A protein surface made mostly of hydrocarbon offers a binder plenty to lean against and little to aim at. Apolar side chains gain from burial almost anywhere, so one definite pose has to come from matching shapes and the few polar groups available. Such was the site on this target, a 1-acyl-sn-glycerol-3-phosphate acyltransferase from Synergistota. All structures and binding effects described here were predicted by computation, not measured in a laboratory.

Target sequence: MRVLFYWIVAFFFRIVMKVYNRVTVRGLDRALTVAPPVIIAANHCSNLDPIVIGAFFPRRLRYLAKSELFRFLPLGLAIKALGAVPANREDLQGSAGAVKFLIERLQAGEDILLFPEGQRSTDGRIQPLEQGVGLLAARTGAPVIPAYIHGTFEAMPRGSRACRPVKIFLSFGEPLYPASLGSKEVSSKDLRRAVTDLLEASLKELEAVNL

Starting binder, a 76-residue minibinder: SLIMGIIAFLVALFAIMFPPKVFIRFRRRVRRFFRRESREFREFMDILDENLEKVKKRYGITDEEVKKIEEEVDEE

Computed backbone of the complex, before any changes:
């Protein structure tokens, strides 16, 4: 039943947004060569981002979403089906709990979605990345797949009540493998930084192609 | 009825995520396209009508505004 409900919701968003937003996905074949668990690390500029990524990536992605989104019953059920878990606004404690939760999902063999900028962009451009993605990758060994999304800022900007018919692009980049960057001579801190820096470069490269 | 429950959920999701004009135009096209009423069609129209009332309340849309949008569809 839960697996069936995920597919129903995912296909609904795929069909509707393919028609309405003309969603174009690039590089999915590269992303799909990587077996679970993976970290999908995406830029973030709209509440649409996890819905588009979660619907158009053909494996369920676990991610944390603000608990108030779950109070809109049809929306709350839809994002829960796509893999969202409610997170309280419990400040720094919630942030530490967020990292622990994501590590646990990766260790259980599940894929996750992470927005390493830390918050939604206010201008639609990639912001400096936080180190959380590097920490997750170093701790778990899970590959990091860059995902660049474009058009959702214009389609449903912060504070908007409805999705506009703006074209959306979703581009997956080359997977980043922590094992290929690490050795017993590389510190955990250096590995985390290397992953984060490579991810930032990859996202900015994908952004430049779409400008 | 399980199938109709899933349909009602998806219609509600559609109604809240997209501009009200998109939903109103969709409902009108559905009503125009089907002249004969089956039980399943009547149930589907009831779901659309319920969600139309929610859309009208959510966005403060008057019955006159709905009528205008419907006339635009009819002129197609």
């Amino acid at each position: 039943m839960r697996v069936l409900f995920y597919w129903i919701v995912a296909f609904f968003f795929r069909i509707v947004m393919k028609v309405y937003n003309r969603v174009t996905v690039r590089g999915l074949d590269r992303a799909l060569t990587v077996a679970p668990p993976v970290i999908i690390a995406a830029n973030h500029c709209s509440n649409l981002d996890p819905i588009v990524i979660g619907a158009f990536f053909p494996r369920r992605l676990r991610y944390l979403a603000k608990s108030e989104l779950f109070r809109f019953l049809p929306l709350g059920l839809a994002i829960k089906a796509l893999g969202a878990v409610p997170a309280n606004r419990e400040d720094l404690q919630g942030s530490a709990g967020a990292v622990k939760f994501l590590i646990e999902r990766l260790q259980a063999g599940e894929d996750i979605l992470l927005f390493p900028e830390g918050q939604r962009s206010t201008d639609g451009r990639i912001q400096p990345l936080e180190q959380g993605v590097g920490l997750l990758a170093a701790r778990t060994g899970a590959p990091v797949i860059p995902a660049y999304i474009h058009g959702t800022f214009e389609a449903m900007p912060r504070g908007s009540r409805a999705c506009r018919p703006v074209k959306i692009f979703l581009s997956f980049g080359e997977p980043l493998y922590p094992a290929s960057l690490g050795s017993k001579e590389v510190s955990s801190k250096d590995l985390r930084r290397a992953v984060t820096d490579l991810l930032e470069a990859s996202l900015k490269e994908l952004e430049a192609v779409n400008l | 009825s399980l199938i109709m429950g899933i349909i009602a959920f998806l219609v509600a999701l559609f109604a809240i995520m997209f501009p009200p004009k998109v939903f109103i135009r969709f409902r009108r096209r559905v009503r125009r396209f089907f002249r004969r009423e089956s039980r399943e069609f009547r149930e589907f129209m009831d779901i659309l009508d319920e969600n139309l009332e929610k859309v009208k309340k959510r966005y403060g849309i008057t019955d006159e505004e709905v009528k205008k949008i419907e006339e635009e569809v009819d002129e197609e």

The binder's first helix lay against the target's helical residues F5, I8, V9, F12 and F13 and its P74 to A78 stretch. The following loop and the third helix reached the target's loop at R161 to C163. Each mutant was built on, and compared with, the best design so far, called the incumbent. Substitutions always refer to the binder.

The first mutant combined F9M, F18W and Y59Q. Binder F9, in the first helix, had packed against target F5, V9, P74, L77 and A78; F18, in the loop, against target V16, Y20 and C163; and Y59, in the third helix, against target R161. The predicted result was a large loss of binding. No reliable pose emerged, and with three aromatic contacts altered together, none could be singled out.

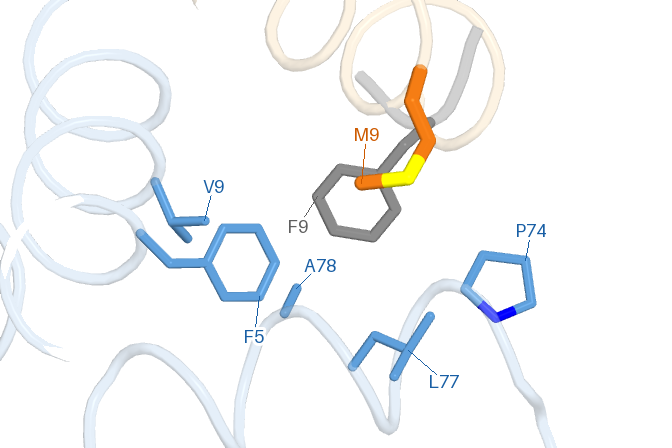
F9M beside target F5, V9, P74, L77 and A78, with the old side chain gray, the new one orange and target residues blue. In every panel, a dashed line is a polar contact in that particular model; the text goes by what most predictions agree on, which may be fewer bonds.

F9S came with V22A, in the second helix, where the valine had only grazed target Y20. The prediction was sharply reduced binding. The model could not place this mutant with confidence. A small polar serine would plausibly leave the phenyl ring's apolar niche empty, although V22A may have contributed.

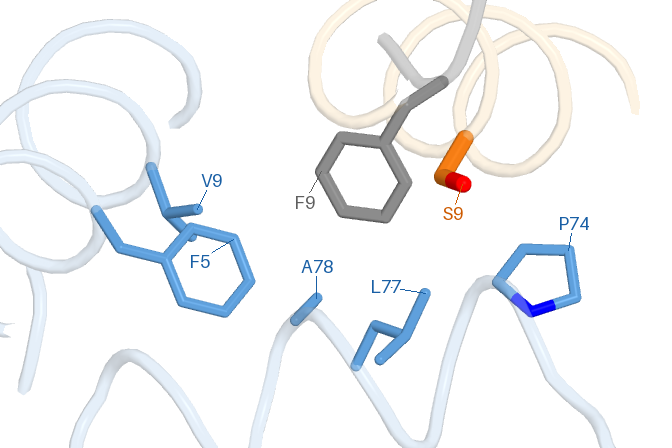
F9S beside target F5, V9, P74, L77 and A78.

I6F replaced a first-helix isoleucine that had rested on target I8. Predicted binding deteriorated greatly. No dependable pose remained, which suggested that this spot accommodated an aliphatic chain better than a broad, rigid ring.

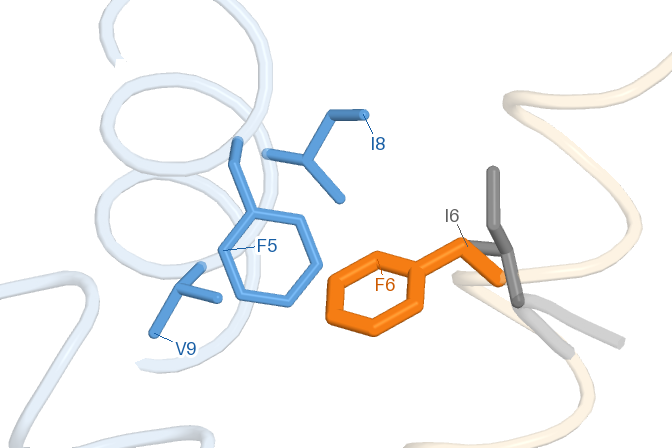
I6F beside target F5, I8 and V9.

I16Q was paired with R58K. Binder I16, late in the first helix, had packed on target P74 and L75. Binder R58, in the third helix, had formed a backbone hydrogen bond with target R161 while holding its own positive charge nearby. The mutant was predicted to associate more readily than the incumbent, and replaced it. Q16 still touched target P74 and now hydrogen-bonded to the backbone of target L73 and L75, while K58 kept the backbone bond without the close approach of like charges. Binder L13 also gained target L75, and binder F14 gained target F12 and V16. A polar anchor and eased repulsion were both plausible causes, but neither substitution was tested alone.

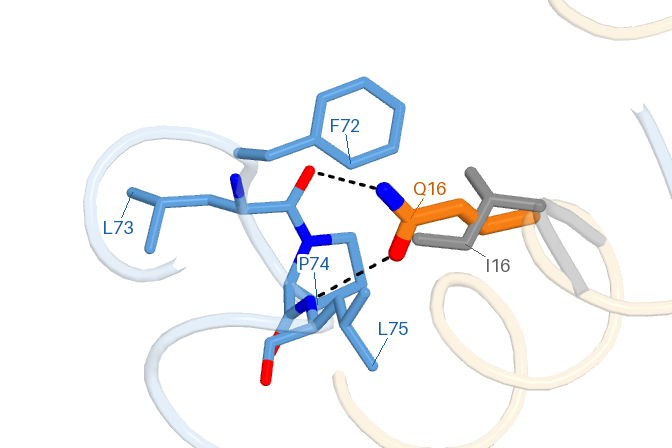
I16Q beside target F72, L73, P74 and L75.

Y59W changed a tyrosine that, in this incumbent, packed on target R161 and hydrogen-bonded to its backbone. The modelled hold on the target was firmer, and W59 was carried forward. The tryptophan gave up the hydrogen bond but covered both target R161 and A162, so its wider face apparently more than repaid the loss.

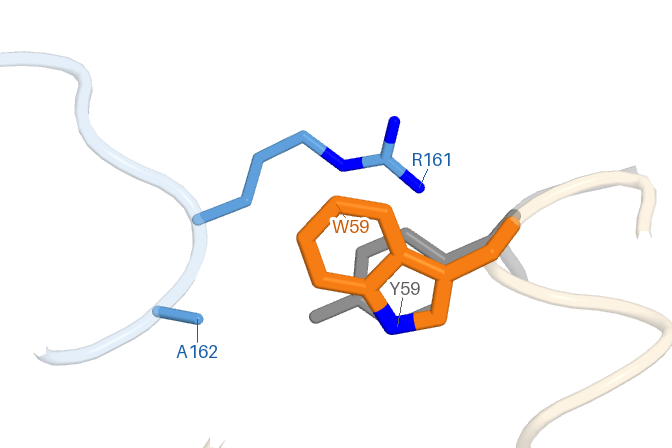
Y59W beside target R161 and A162.

F33R altered a second-helix residue with no steady target contact. The binding prediction was essentially unchanged, and the incumbent stayed. The arginine made no lasting contact either, consistent with a position outside the interface.

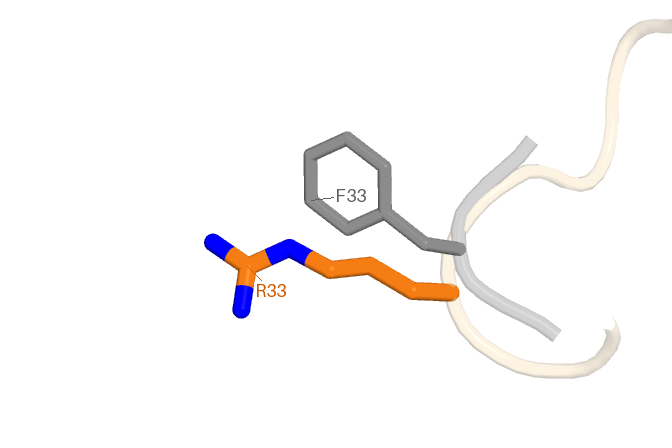
F33R, with no target residue close enough to be drawn.

L13F enlarged a first-helix leucine seated among target F12, F13, P74 and A78. The calculation called for much weaker binding. No trustworthy pose was found, probably because a space enclosed from both sides suited leucine and could not take the larger ring.

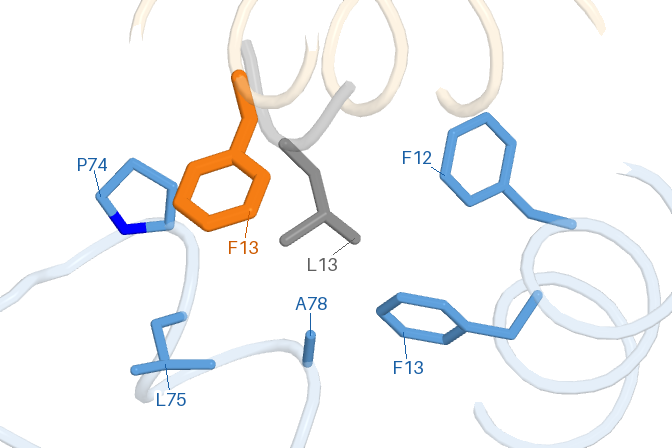
L13F beside target F12, F13, P74, L75 and A78.

F18M exchanged the loop phenylalanine that touched target V16, Y20 and C163. Predicted binding deteriorated. Methionine retained only target Y20, and binder F9 lost target V9. In this background, the slimmer chain seemed to cover the patch less well.

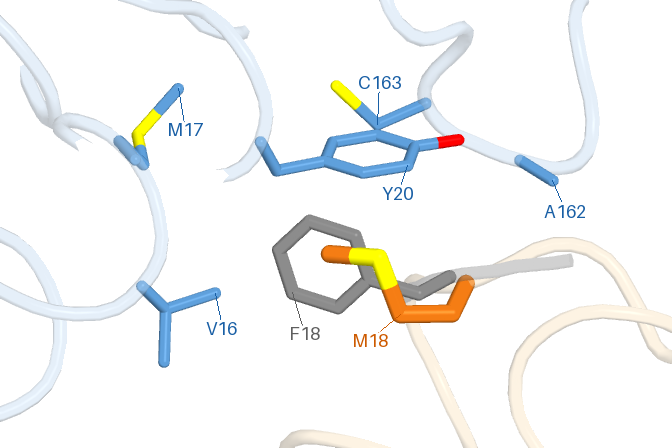
F18M beside target V16, M17, Y20, A162 and C163.

L10W, F18K and K58D were introduced together. Binder L10, in the first helix, had packed on target I8 and F12, F18 had covered its apolar patch, and K58 had made the backbone bond to target R161. This mutant was expected to associate far less readily than the incumbent. It had no convincing pose. Crowding at position 10 or a charge on the apolar patch could have been responsible, and any attraction between aspartate and target R161 did not rescue it.

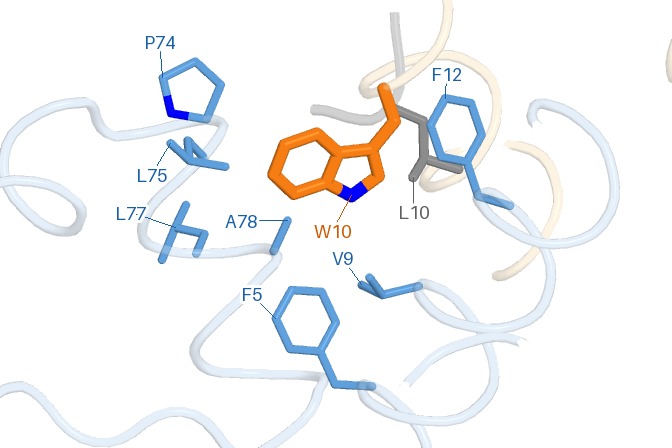
L10W beside target F5, V9, F12, P74, L75, L77 and A78.

I6L, F18Y and K58V changed the binder residues facing target I8, the patch around target Y20, and target R161, respectively. The computed hold was looser than the incumbent's. All three replacements kept their predecessors' contacts, but binder F9 lost target V9 and binder V22 lost target Y20. Small shifts in seating may have mattered even though the local contacts survived.

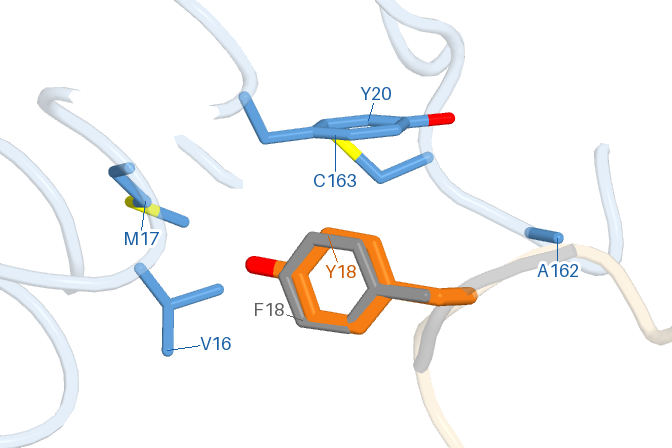
F18Y beside target V16, M17, Y20, A162 and C163.

Next came L2M, F9V and P19V. Binder L2 had no steady contact, F9 filled its five-residue niche, and P19, in the loop, packed on target Y20 and A162. The forecast for binding was a large loss. M2 remained uninvolved, V9 only brushed target P74 and L77, and V19 scarcely reached target Y20, A162 and C163. Binder Q16 also lost its packing on target P74 and its bond to target L75. Valine looked too short for the niche, though the proline's removal could also have loosened the fit.

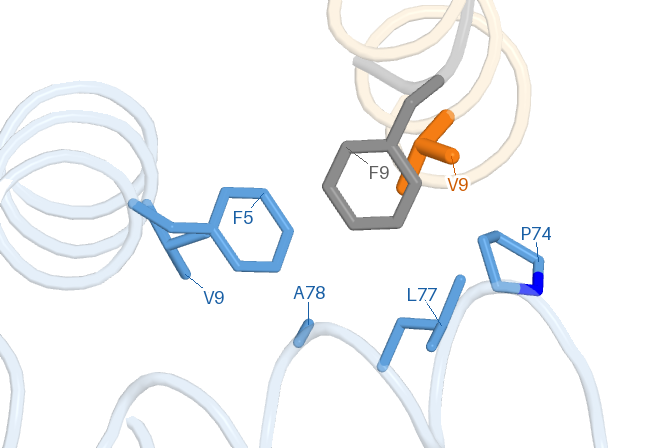
F9V beside target F5, V9, P74, L77 and A78.

F9T was combined with M17F and E50R. Binder F9 occupied the same niche, M17 at the end of the first helix packed on target F13 and shared a backbone-to-backbone hydrogen bond with target C163, and E50 in the third helix had no steady contact. The prediction was greatly reduced binding. The pose was uncertain. Every mutant lacking F9 had fared badly, suggesting a need for the ring, although each carried other substitutions.

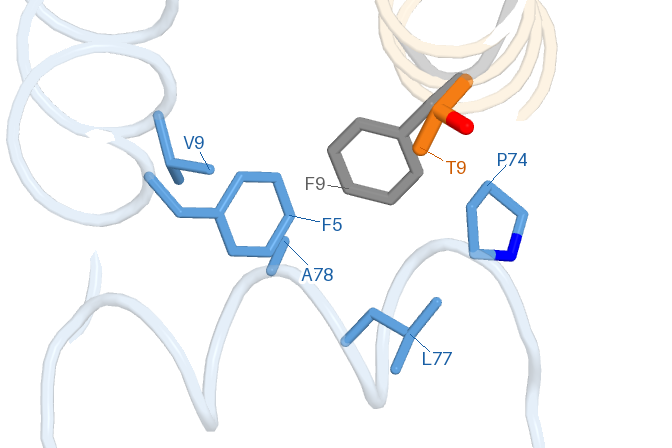
F9T, laid onto the incumbent's pose, beside target F5, V9, P74, L77 and A78.

L13F, F14L and M17E all fell in the first helix, at the enclosed leucine, the phenylalanine on target F12 and V16, and the methionine on target F13. Binding was expected to deteriorate severely. No reliable pose appeared. L13F alone had already done as much, so little could be learned about its companions.

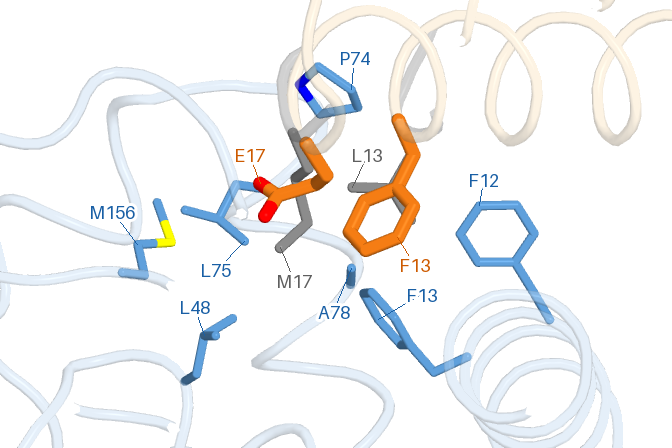
L13F and M17E, laid onto the incumbent's pose, beside target F12, F13, L48, P74, L75, A78 and M156.

F18M, at the patch of target V16, Y20 and C163, was then joined by E75K, at a fourth-helix position with no steady contact. The mutant was predicted to associate far less readily. Again M18 touched only target Y20 and binder F9 lost target V9, while K75 made no lasting contact. The contacts did not explain why the loss exceeded that of F18M alone.

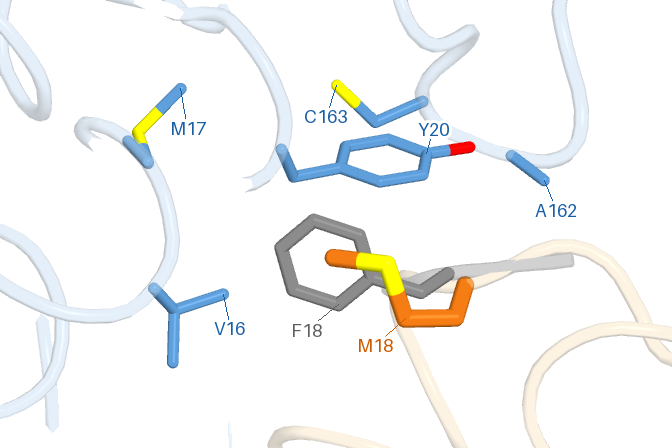
F18M beside target V16, M17, Y20, A162 and C163.

Another mutant combined F18M, at that same patch, with V30I and F33R, two second-helix positions without steady target contacts. Its modelled hold was firmer, and it became the incumbent with all three substitutions. M18 once more kept only target Y20, binder F9 lost target V9, and neither I30 nor R33 engaged the target, so the contacts offered no explanation. F18M alone had been unfavorable, F33R alone neutral, and V30I was never isolated. An effect on the binder's own packing was possible but unproven.

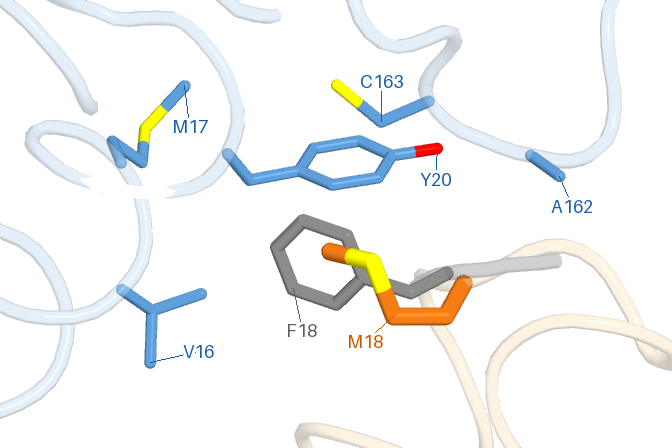
F18M beside target V16, M17, Y20, A162 and C163.

L10Y, Q16M and K58M followed. Binder L10 had packed on target I8 and F12. Q16 had packed on target F72, P74 and L75 and hydrogen-bonded to the backbone of target F72, L73 and L75, and K58 had its backbone bond to target R161. The predicted outcome was a large loss of binding. The model settled on no clear pose. Methionine could not reproduce the glutamine's hydrogen bonds, a likely cost, but the other two substitutions may have shared the blame.

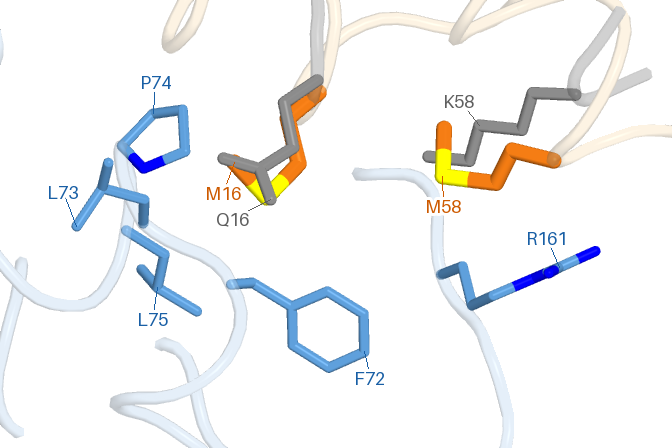
Q16M and K58M beside target F72, L73, P74, L75 and R161.

The best design overall carried I16Q, F18M, V30I, F33R, R58K and Y59W. It was predicted to bind far better than the starting design, through a confidently modelled interface.

Final binder: SLIMGIIAFLVALFAQMMPPKVFIRFRRRIRRRFRRESREFREFMDILDENLEKVKKKWGITDEEVKKIEEEVDEE

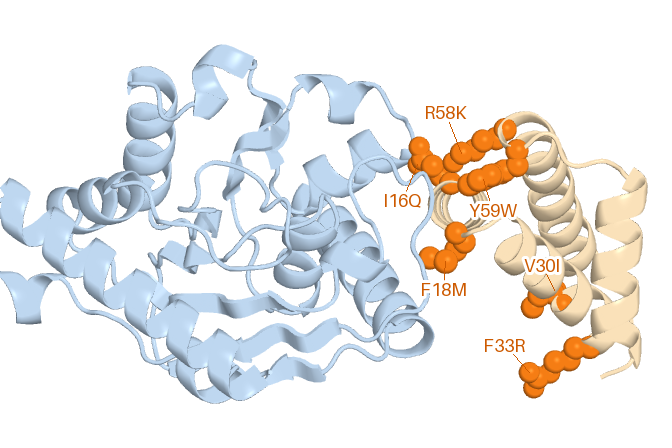
The whole final complex, with the target pale blue, the binder pale orange and side chains that differ from the start as orange spheres.

The predictions favored a binder with a closely fitted apolar first helix: isoleucine at 6, phenylalanine at 9 and leucine at 13, supported by L10, A12, F14 and M17. They favored glutamine at 16, bonding to the target backbone from F72 to L75, together with lysine at 58, and a broad tryptophan at 59 against target R161 and A162. Binder P19 and the backbone bond from M17 to target C163 completed the hold on that loop. Position 18 depended on context, with methionine coming out ahead of phenylalanine only alongside I30 and R33.

The clearest things to avoid were phenylalanines at 6 and 13. On less direct evidence, the predictions also disfavored replacing F9 or Q16, placing large aromatics at 10, and putting charges at 17 or 18.